A phenylalanine on a helix of the bacterial ribonuclease VapC lay at the centre of the site studied here, where both CDR2 and CDR3 of a 122-residue nanobody met it. All structures and outcomes below were computed, and none was checked by experiment.

Target sequence: MNVVDTSGWLAYFAGEPNAKHFAPALQTPQELVVPTVTLYEVFKVVLRESSESAALQAVAAMQKGTVVDLSPKLALAASKLSLQHALPMADAIILATAQAFEATLWTQDAHFKGLDGVKYVVKK

Starting nanobody: QVQLQESGGGSVQAGGSLTLSCAASGYDENLNVIGWFRQAPGKENEGVAAITTTVGYTTYADSVKGRFTISRDNAKDTVYLRMNSLKPEDTAIYYCASARWINLDPSTFVYWGQGTQVTVSS

The predicted pose of the binder on its target:
């Protein structure tokens, strides 16, 4: 099972150099878990930087994975991770979701560097 | 400076095939995505297909799925549109264009080529 955070999705949709590190996970949707907060963040970035049409296409592609909403249980787990690792709220929710599914978290966001279950690549 | 140059247009009978090429030069994050767009007389510009240059992620308009294939050359800064089973309604000026984000909305594309004519006769 895999989770890709917002940074990995944006690299993929923008064809950035690191897209190749995220592509295997993103091209196996049957093993892909998508936290709803990631939909929010990708939609907002693409809406701001491009158009609503482009943003809707991005989130439609993301929804080929299994979308997971923020439950009360996940919210509490995310709060603990946020304090333990000094993570912003969205990052903590994404990590908590990955841990709940025993998924690998793929990212180029340095907030996650060195954390268990995380595959981090330096943003180029 | 960024430049996009199309080639490969021409005339063909219905059912025929053509391959268009888009040569890109320059470096800009708005070259990470190459798309093909077309404009028929009296119609608005519409997206046909787009590809990311790094991993080859593609998207297609419904009207061309199964007939057209977008691809890229790993060693060259060239993107191709292979058009099979051409129909008269595919007649248009075809443009390559580039953007940061993969999509088929022409309003989001930044750099544009000059266009190449494709004519499909009955």
């Amino acid at each position: 099972m895999n989770v890709v955070d917002t940074s990995g999705w944006l690299a993929y949709f923008a064809g950035e150099p690191n897209a190749k590190h995220f592509a295997p996970a993103l091209q196996t949707p049957q093993e892909l878990v998508v936290p709803t907060v990631t939909l929010y963040e990708v939609f907002k970035v693409v809406l701001r930087e491009s158009s609503e049409s482009a943003a809707l296409q991005a989130v439609a592609a993301m929804q080929k994975g299994t979308v997971v909403d923020l439950s009360p249980k996940l919210a509490l787990a995310a709060s603990k991770l946020s304090l333990q690792h000094a993570l912003p709220m969205a990052d903590a929710i994404i990590l908590a979701t990955a841990q709940a599914f025993e998924a690998t978290l793929w990212t180029q966001d340095a907030h996650f560097k060195g954390l268990d279950g995380v595959k981090y690549v330096v943003k180029k | 400076q960024v430049q996009l140059q199309e080639s490969g247009g021409g005339s063909v009978q219905a059912g025929g095939s053509l391959t268009l090429s888009c040569a890109a030069s320059g470096y800009d994050e708005n070259l990470n995505v190459i798309g093909w767009f077309r404009q028929a007389p009296g119609k608005e510009n519409e997206g046909v297909a787009a590809i990311t240059t790094t991993v080859g992620y593609t998207t297609y308009a419904d009207s061309v799925k199964g007939r057209f294939t977008i691809s890229r050359d790993n060693a060259k800064d060239t993107v191709y549109l292979r058009m099979n089973s051409l129909k008269p309604e595919d007649t248009a000026i075809y443009y390559c264009a580039s953007a940061r984000w993969i999509n088929l909305d022409p309003s989001t594309f930044v750099y544009w080529g000059q266009g190449t004519q494709v004519t499909v006769s009955s």

Residues were numbered sequentially along each chain, not by an antibody scheme. Each trial altered the nanobody and was compared with the parent sequence, the best design up to that point.

## Trial 1: Trp101Phe

Trp101Phe raised the predicted affinity and was carried forward. In CDR3, Trp101 had lain against target Leu10, Phe13, Ala14, Val45, Val46, Glu49 and Ser50. Phenylalanine kept Leu10, Phe13, Ala14 and Val46. The binder also lost the Asn32 hydrogen bond to target Ala14 and the Arg100 salt bridge to target Glu16, so the benefit may have come from a smaller ring fitting this hydrophobic patch more easily.

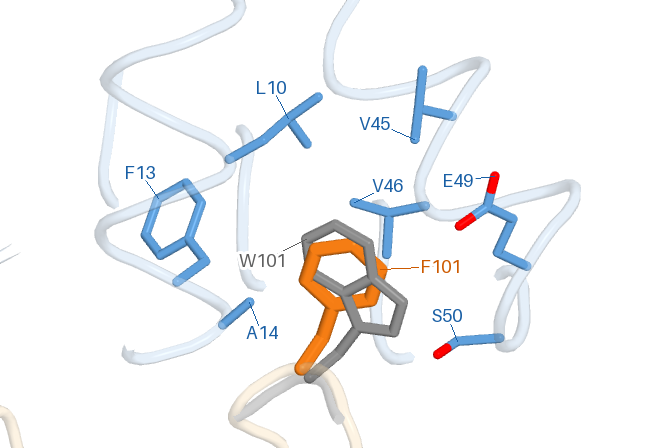
Trp101Phe near target Leu10, Phe13, Ala14 and Val46, with the old side chain gray, the new one orange and target residues blue. Only one of the repeated predictions is pictured each time, with dashes for its possible hydrogen bonds; the text counts only contacts that most of the models share.

## Trial 2: Leu104Trp

When the binder carried Leu104Trp, its predicted affinity fell sharply. Leu104 in CDR3 had only grazed target Gln57, whereas Trp104 hydrogen-bonded to it through its backbone. The contacts did not explain the loss, although the bulky indole may have suited the loop poorly.

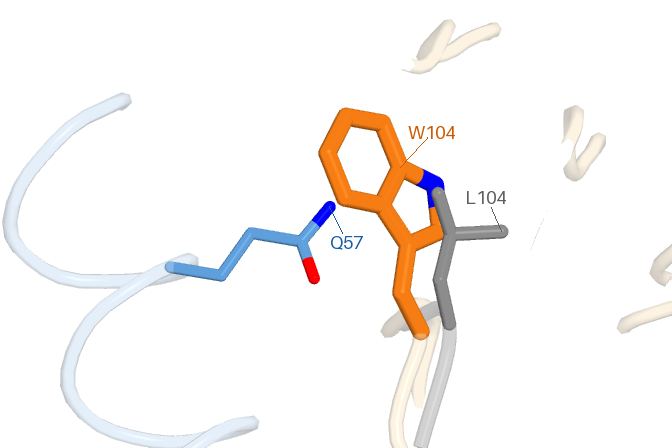
Leu104Trp beside target Gln57.

## Trial 3: Thr59Lys/Phe101Tyr

With Thr59Lys/Phe101Tyr in place, the binder was predicted to bind far more loosely. No reliable complex emerged. Thr59 in CDR2 had scarcely reached target Gln57, while Phe101 had occupied the hydrophobic patch. A hydroxyl there could be costly to bury, but the two substitutions were not separated.

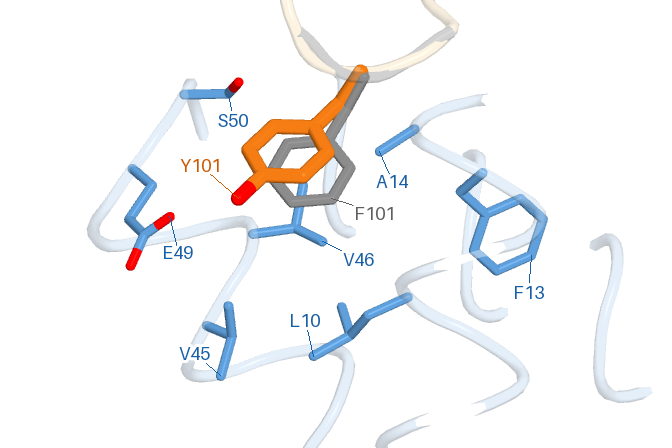
Phe101Tyr laid onto the parent's pose, near target Leu10, Phe13 and Val46.

## Trial 4: Tyr57Trp

Introducing Tyr57Trp greatly lowered the predicted affinity. Tyr57 in CDR2 had rested against target Tyr12 and Phe13, and the variant could not be placed on the target with confidence. The larger ring system may not have fitted against this aromatic pair.

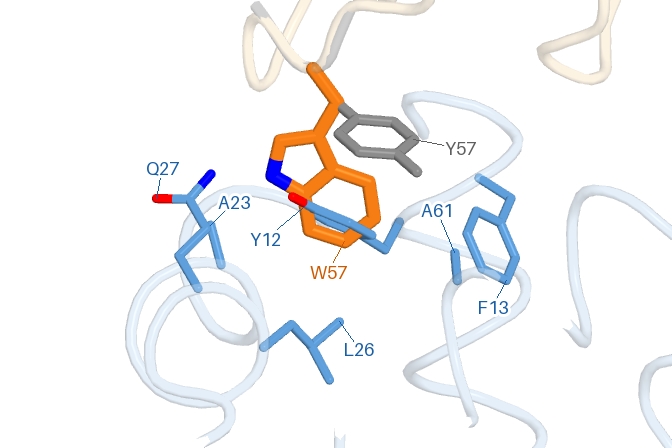
Tyr57Trp laid onto the parent's pose, near target Tyr12 and Phe13.

## Trial 5: Asp105Ser

Predicted affinity was compromised by Asp105Ser. Asp105 in CDR3 had hydrogen-bonded to target Ser51 and packed against Ser53, but serine made only glancing contact with either. The longer carboxylate side chain was probably better placed to accept a hydrogen bond.

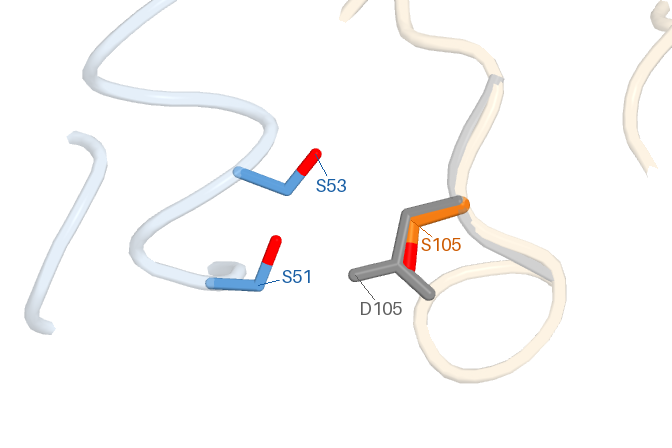
Asp105Ser beside target Ser51 and Ser53.

## Trial 6: Arg100Trp

Relative to the parent sequence, Arg100Trp left the computed affinity much lower. Arg100 in CDR3 had formed a salt bridge with target Glu49. Tryptophan lay against Ala14 and Glu49, and the adjacent binder Phe101 exchanged target Leu10 for Ala58. Nonpolar contact apparently could not replace the charge pairing.

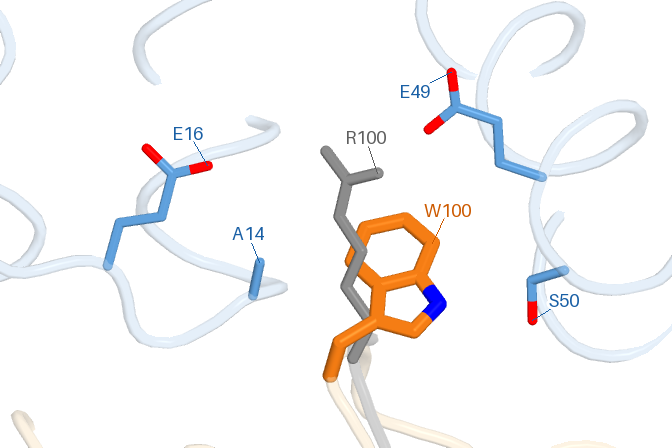
Arg100Trp near target Ala14, Glu16 and Glu49.

## Trial 7: Asn32Arg

When Asn32Arg was present, the expected affinity fell steeply. Asn32 in CDR1 had sat against target Gly15, and arginine also reached Glu16, though without a salt bridge. Binder Phe101 and Thr108 lost target Leu10 and Ser50, respectively, suggesting that the long side chain disturbed the seating of CDR3.

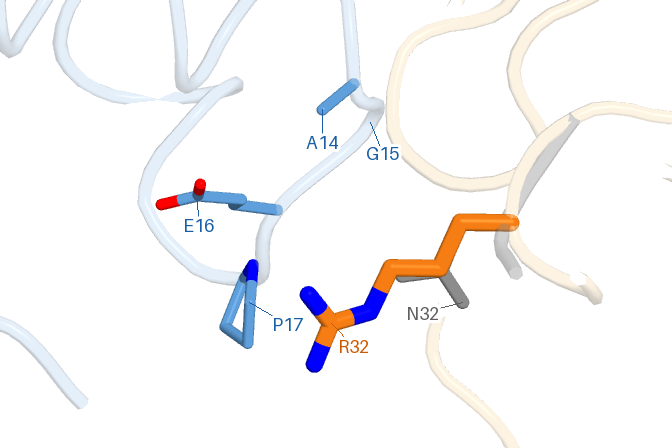
Asn32Arg near target Gly15 and Glu16.

## Trial 8: Thr53Lys/Arg100Lys

Once Thr53Lys/Arg100Lys was introduced, the binder was predicted to bind more tightly, and both substitutions were retained. Thr53 in CDR2 had made no steady contact, and Lys53 only brushed target Gly15. Lys100 preserved the salt bridge to target Glu49. Binder Thr54 added a hydrogen bond to the target Glu16 backbone and moved its packing from Gly15 to Pro17 and Ala19. This adjustment may have helped, but neither substitution could be credited alone.

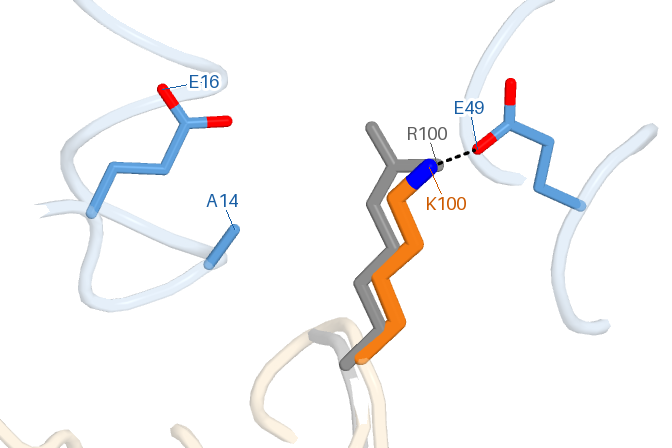
Arg100Lys near target Glu16 and Glu49.

## Trial 9: Thr54Leu/Asp105Thr

Introducing Thr54Leu/Asp105Thr lowered the modelled affinity substantially. Leu54 in CDR2 kept only target Pro17, losing Ala19 and the hydrogen bonds to the Gly15 and Glu16 backbone. Thr105 hydrogen-bonded to target Ser53 instead of Ser51, and binder Val55 lost target Tyr12. Trial 5 made removal of the aspartate a plausible contributor, but the blame could not be apportioned.

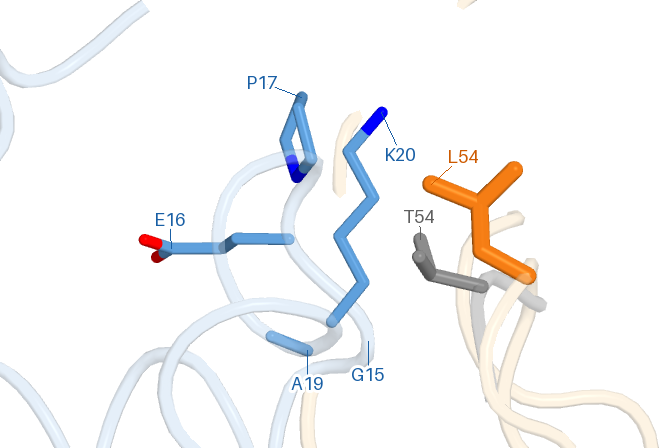
Thr54Leu near target Gly15, Glu16, Pro17 and Ala19.

## Trial 10: Tyr57Phe

For Tyr57Phe, predicted affinity was reduced. Both rings packed against target Tyr12 and Phe13, so the contacts did not account for the difference. Together with trial 4, this suggested that both the size of tyrosine and its hydroxyl mattered.

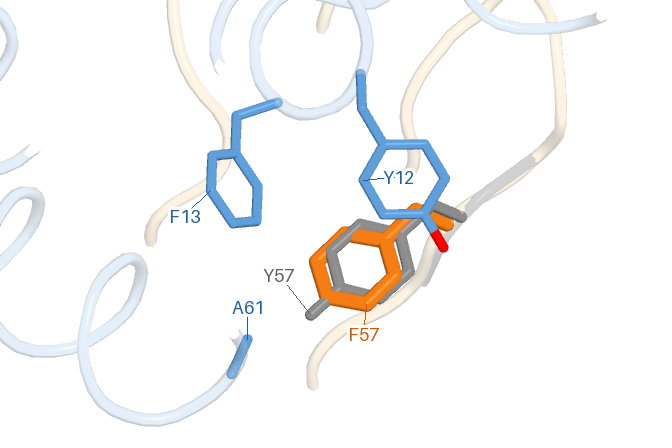
Tyr57Phe beside target Tyr12 and Phe13.

## Trial 11: Thr54Ile

Thr54Ile neither raised nor lowered the predicted affinity appreciably, and was not retained. Like leucine, isoleucine kept target Pro17 but lost Ala19 and both hydrogen bonds to the target backbone. Binder Asn32 regained its hydrogen bond to target Ala14. The threonine bonds thus appeared dispensable, at least with another β-branched residue in place.

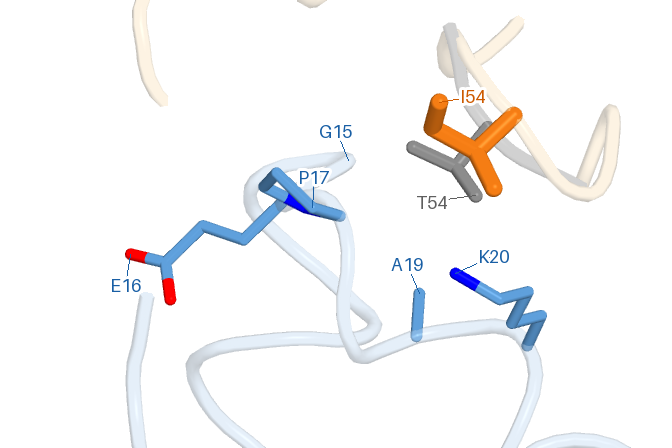
Thr54Ile near target Gly15, Glu16, Pro17 and Ala19.

## Trial 12: Asn32Ala

When the binder carried Asn32Ala, its computed affinity dropped markedly. Alanine lost target Gly15 and only grazed Ala14. Binder Thr54 shifted from target Pro17 and Ala19 back to Gly15, and Asp105 lost its bond to target Ser51. Since a longer and a shorter residue both fared poorly, asparagine may have been the size needed to support the neighbouring loops.

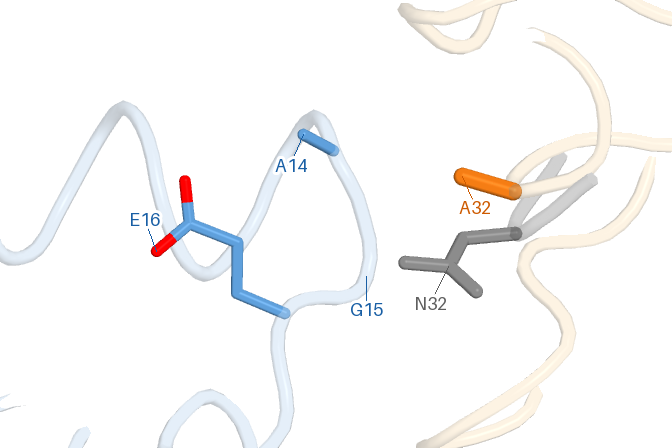
Asn32Ala near target Ala14 and Gly15.

## Trial 13: Phe109Tyr

With Phe109Tyr in place, the binder was predicted to bind more tightly, and this variant became the parent sequence. Neither residue at this CDR3 position made steady contact with the target. Any benefit was presumably indirect, perhaps through the conformation of the loop.

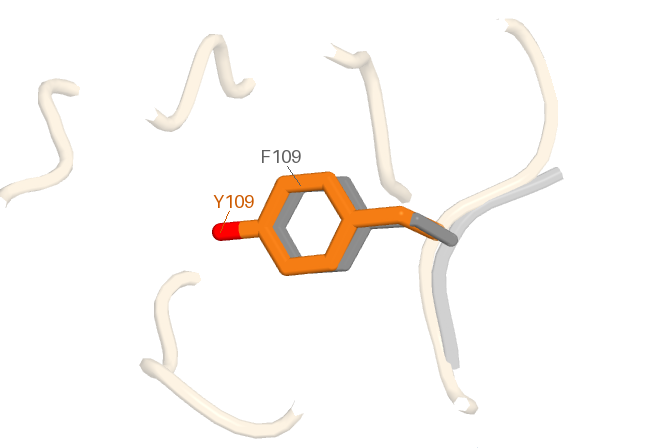
Phe109Tyr, with no target residue close enough to be drawn.

## Trial 14: Phe101Met

Introducing Phe101Met lowered the predicted affinity. In this parent, Phe101 touched target Leu10, Phe13, Ala14, Val46 and Glu49. Methionine kept only Phe13 and Val46, and the salt bridge from binder Lys100 to target Glu49 disappeared. A flexible chain probably covered the patch less well than a flat ring.

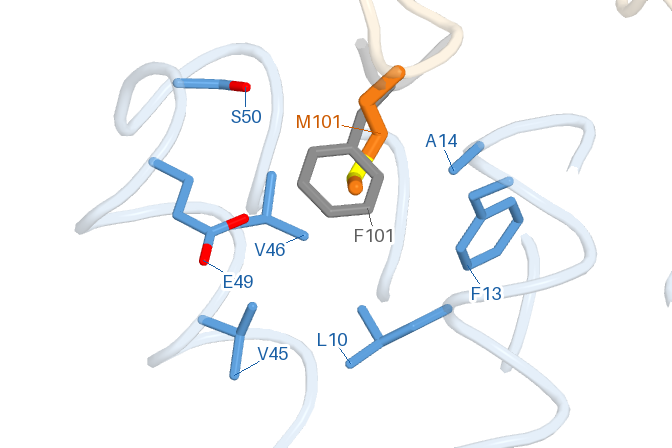
Phe101Met near target Leu10, Phe13, Ala14, Val46 and Glu49.

## Trial 15: Ile102Val

Predicted affinity was essentially unaltered by Ile102Val, and isoleucine was kept. Both residues at this CDR3 position packed against target Phe13 and formed a backbone-to-backbone hydrogen bond with it. The extra carbon of isoleucine appeared to contribute little.

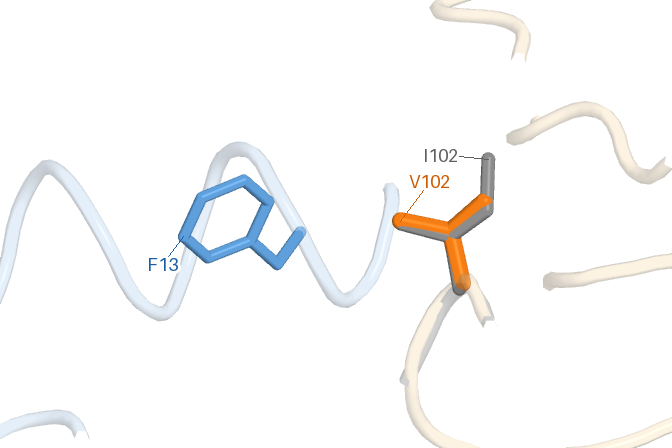
Ile102Val beside target Phe13.

## Trial 16: Phe101Trp

Relative to the parent sequence, the reversion Phe101Trp lowered the expected affinity. Tryptophan kept every contact of phenylalanine and added target Val45 and a hydrogen bond to Glu49. As in trial 1, the more extensive contacts accompanied the poorer outcome, consistent with an indole slightly too large for the patch.

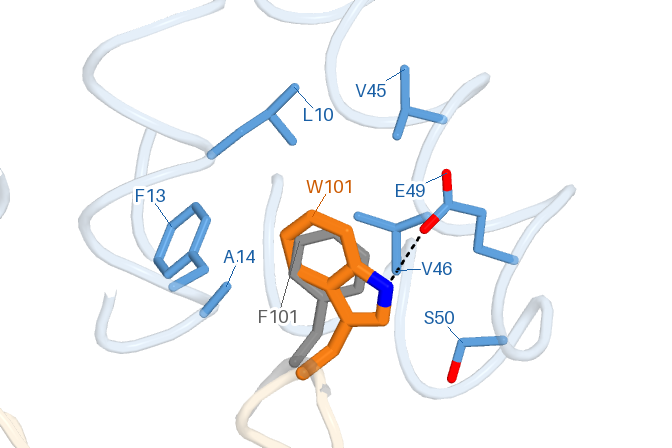
Phe101Trp near target Phe13, Val45, Val46 and Glu49.

## Trial 17: Tyr57His/Phe101Thr

When the binder carried Tyr57His/Phe101Thr, its predicted affinity fell sharply. No dependable binding mode was found. Both original rings had contacted target Phe13, and their smaller, more polar replacements probably left it poorly covered. The individual effects were not resolved.

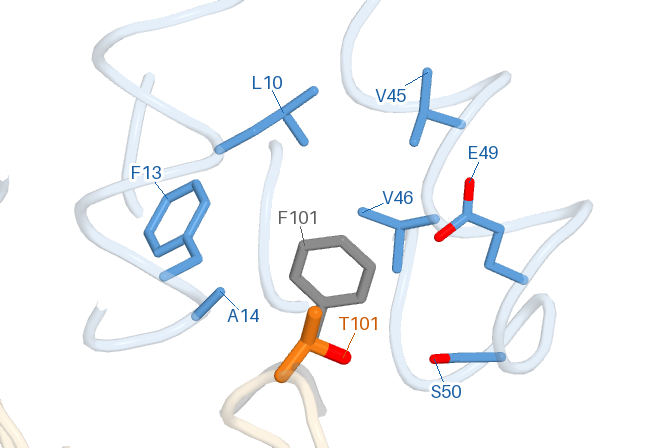
Phe101Thr laid onto the parent's pose, near target Leu10, Phe13 and Val46.

## Trial 18: Asn103Asp

Once Asn103Asp was introduced, the binder was predicted to bind much more loosely. Asn103 in CDR3 had packed against target Ala54. Aspartate kept this contact and hydrogen-bonded to target Ser51, Ser53 and Gln57. However, binder Leu104 lost the backbone hydrogen bond to Gln57 that it made in this parent, and Asp105 lost both serines. The new carboxylate may have competed with Asp105 for partners, and the two negative charges may have repelled each other.

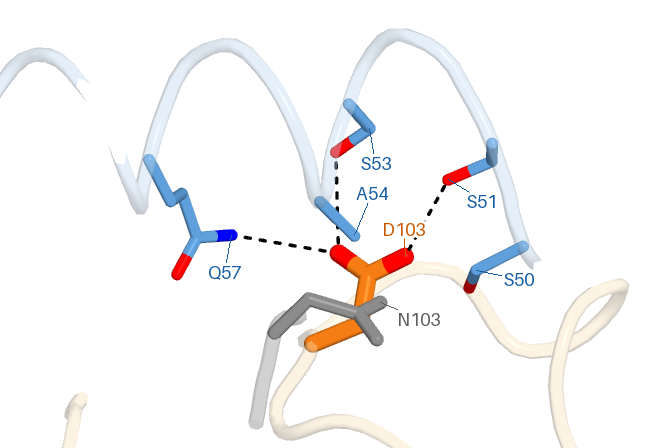
Asn103Asp near target Ser51, Ser53, Ala54 and Gln57.

## Final design and preferences of the site

The best design, from trial 13, carried Thr53Lys/Arg100Lys/Trp101Phe/Phe109Tyr. Its interface was modelled with confidence, and its predicted affinity was far above that of the starting nanobody.

Final sequence: QVQLQESGGGSVQAGGSLTLSCAASGYDENLNVIGWFRQAPGKENEGVAAITKTVGYTTYADSVKGRFTISRDNAKDTVYLRMNSLKPEDTAIYYCASAKFINLDPSTYVYWGQGTQVTVSS

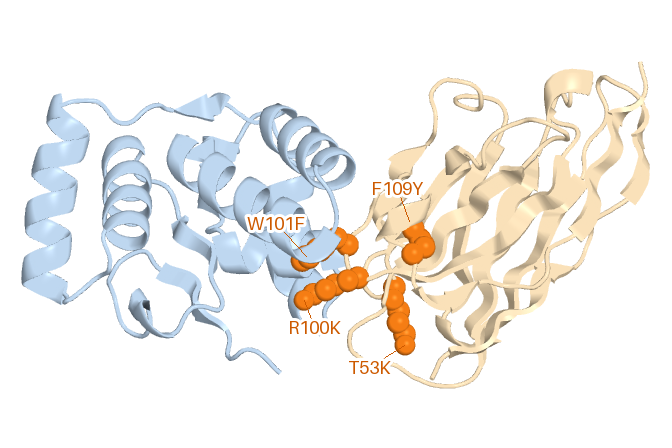
The final complex, with the target pale blue, the binder pale orange and side chains that differ from the start as orange spheres.

The predictions favored surrounding target Phe13 with three binder residues: phenylalanine at 101, which also covered target Leu10, Ala14 and Val46; tyrosine at 57, which also met target Tyr12; and isoleucine or valine at 102. Around this core, they favored a positive charge at binder position 100 for target Glu49, aspartate at 105 for target Ser51 and Ser53, and asparagine at 32 against target Gly15. Position 54 accepted threonine or isoleucine beside target Pro17. Tyrosine was preferred at 109 despite lacking steady target contact, while Lys53 was supported only in combination with Lys100.

The predictions disfavored tryptophan at binder positions 57, 100, 101 and 104, methionine at 101, arginine or alanine at 32, removal of the Tyr57 hydroxyl or the Asp105 carboxylate, and a second carboxylate at 103. Overall, they favored side chains matched in size and charge to their surroundings over those that merely added contacts.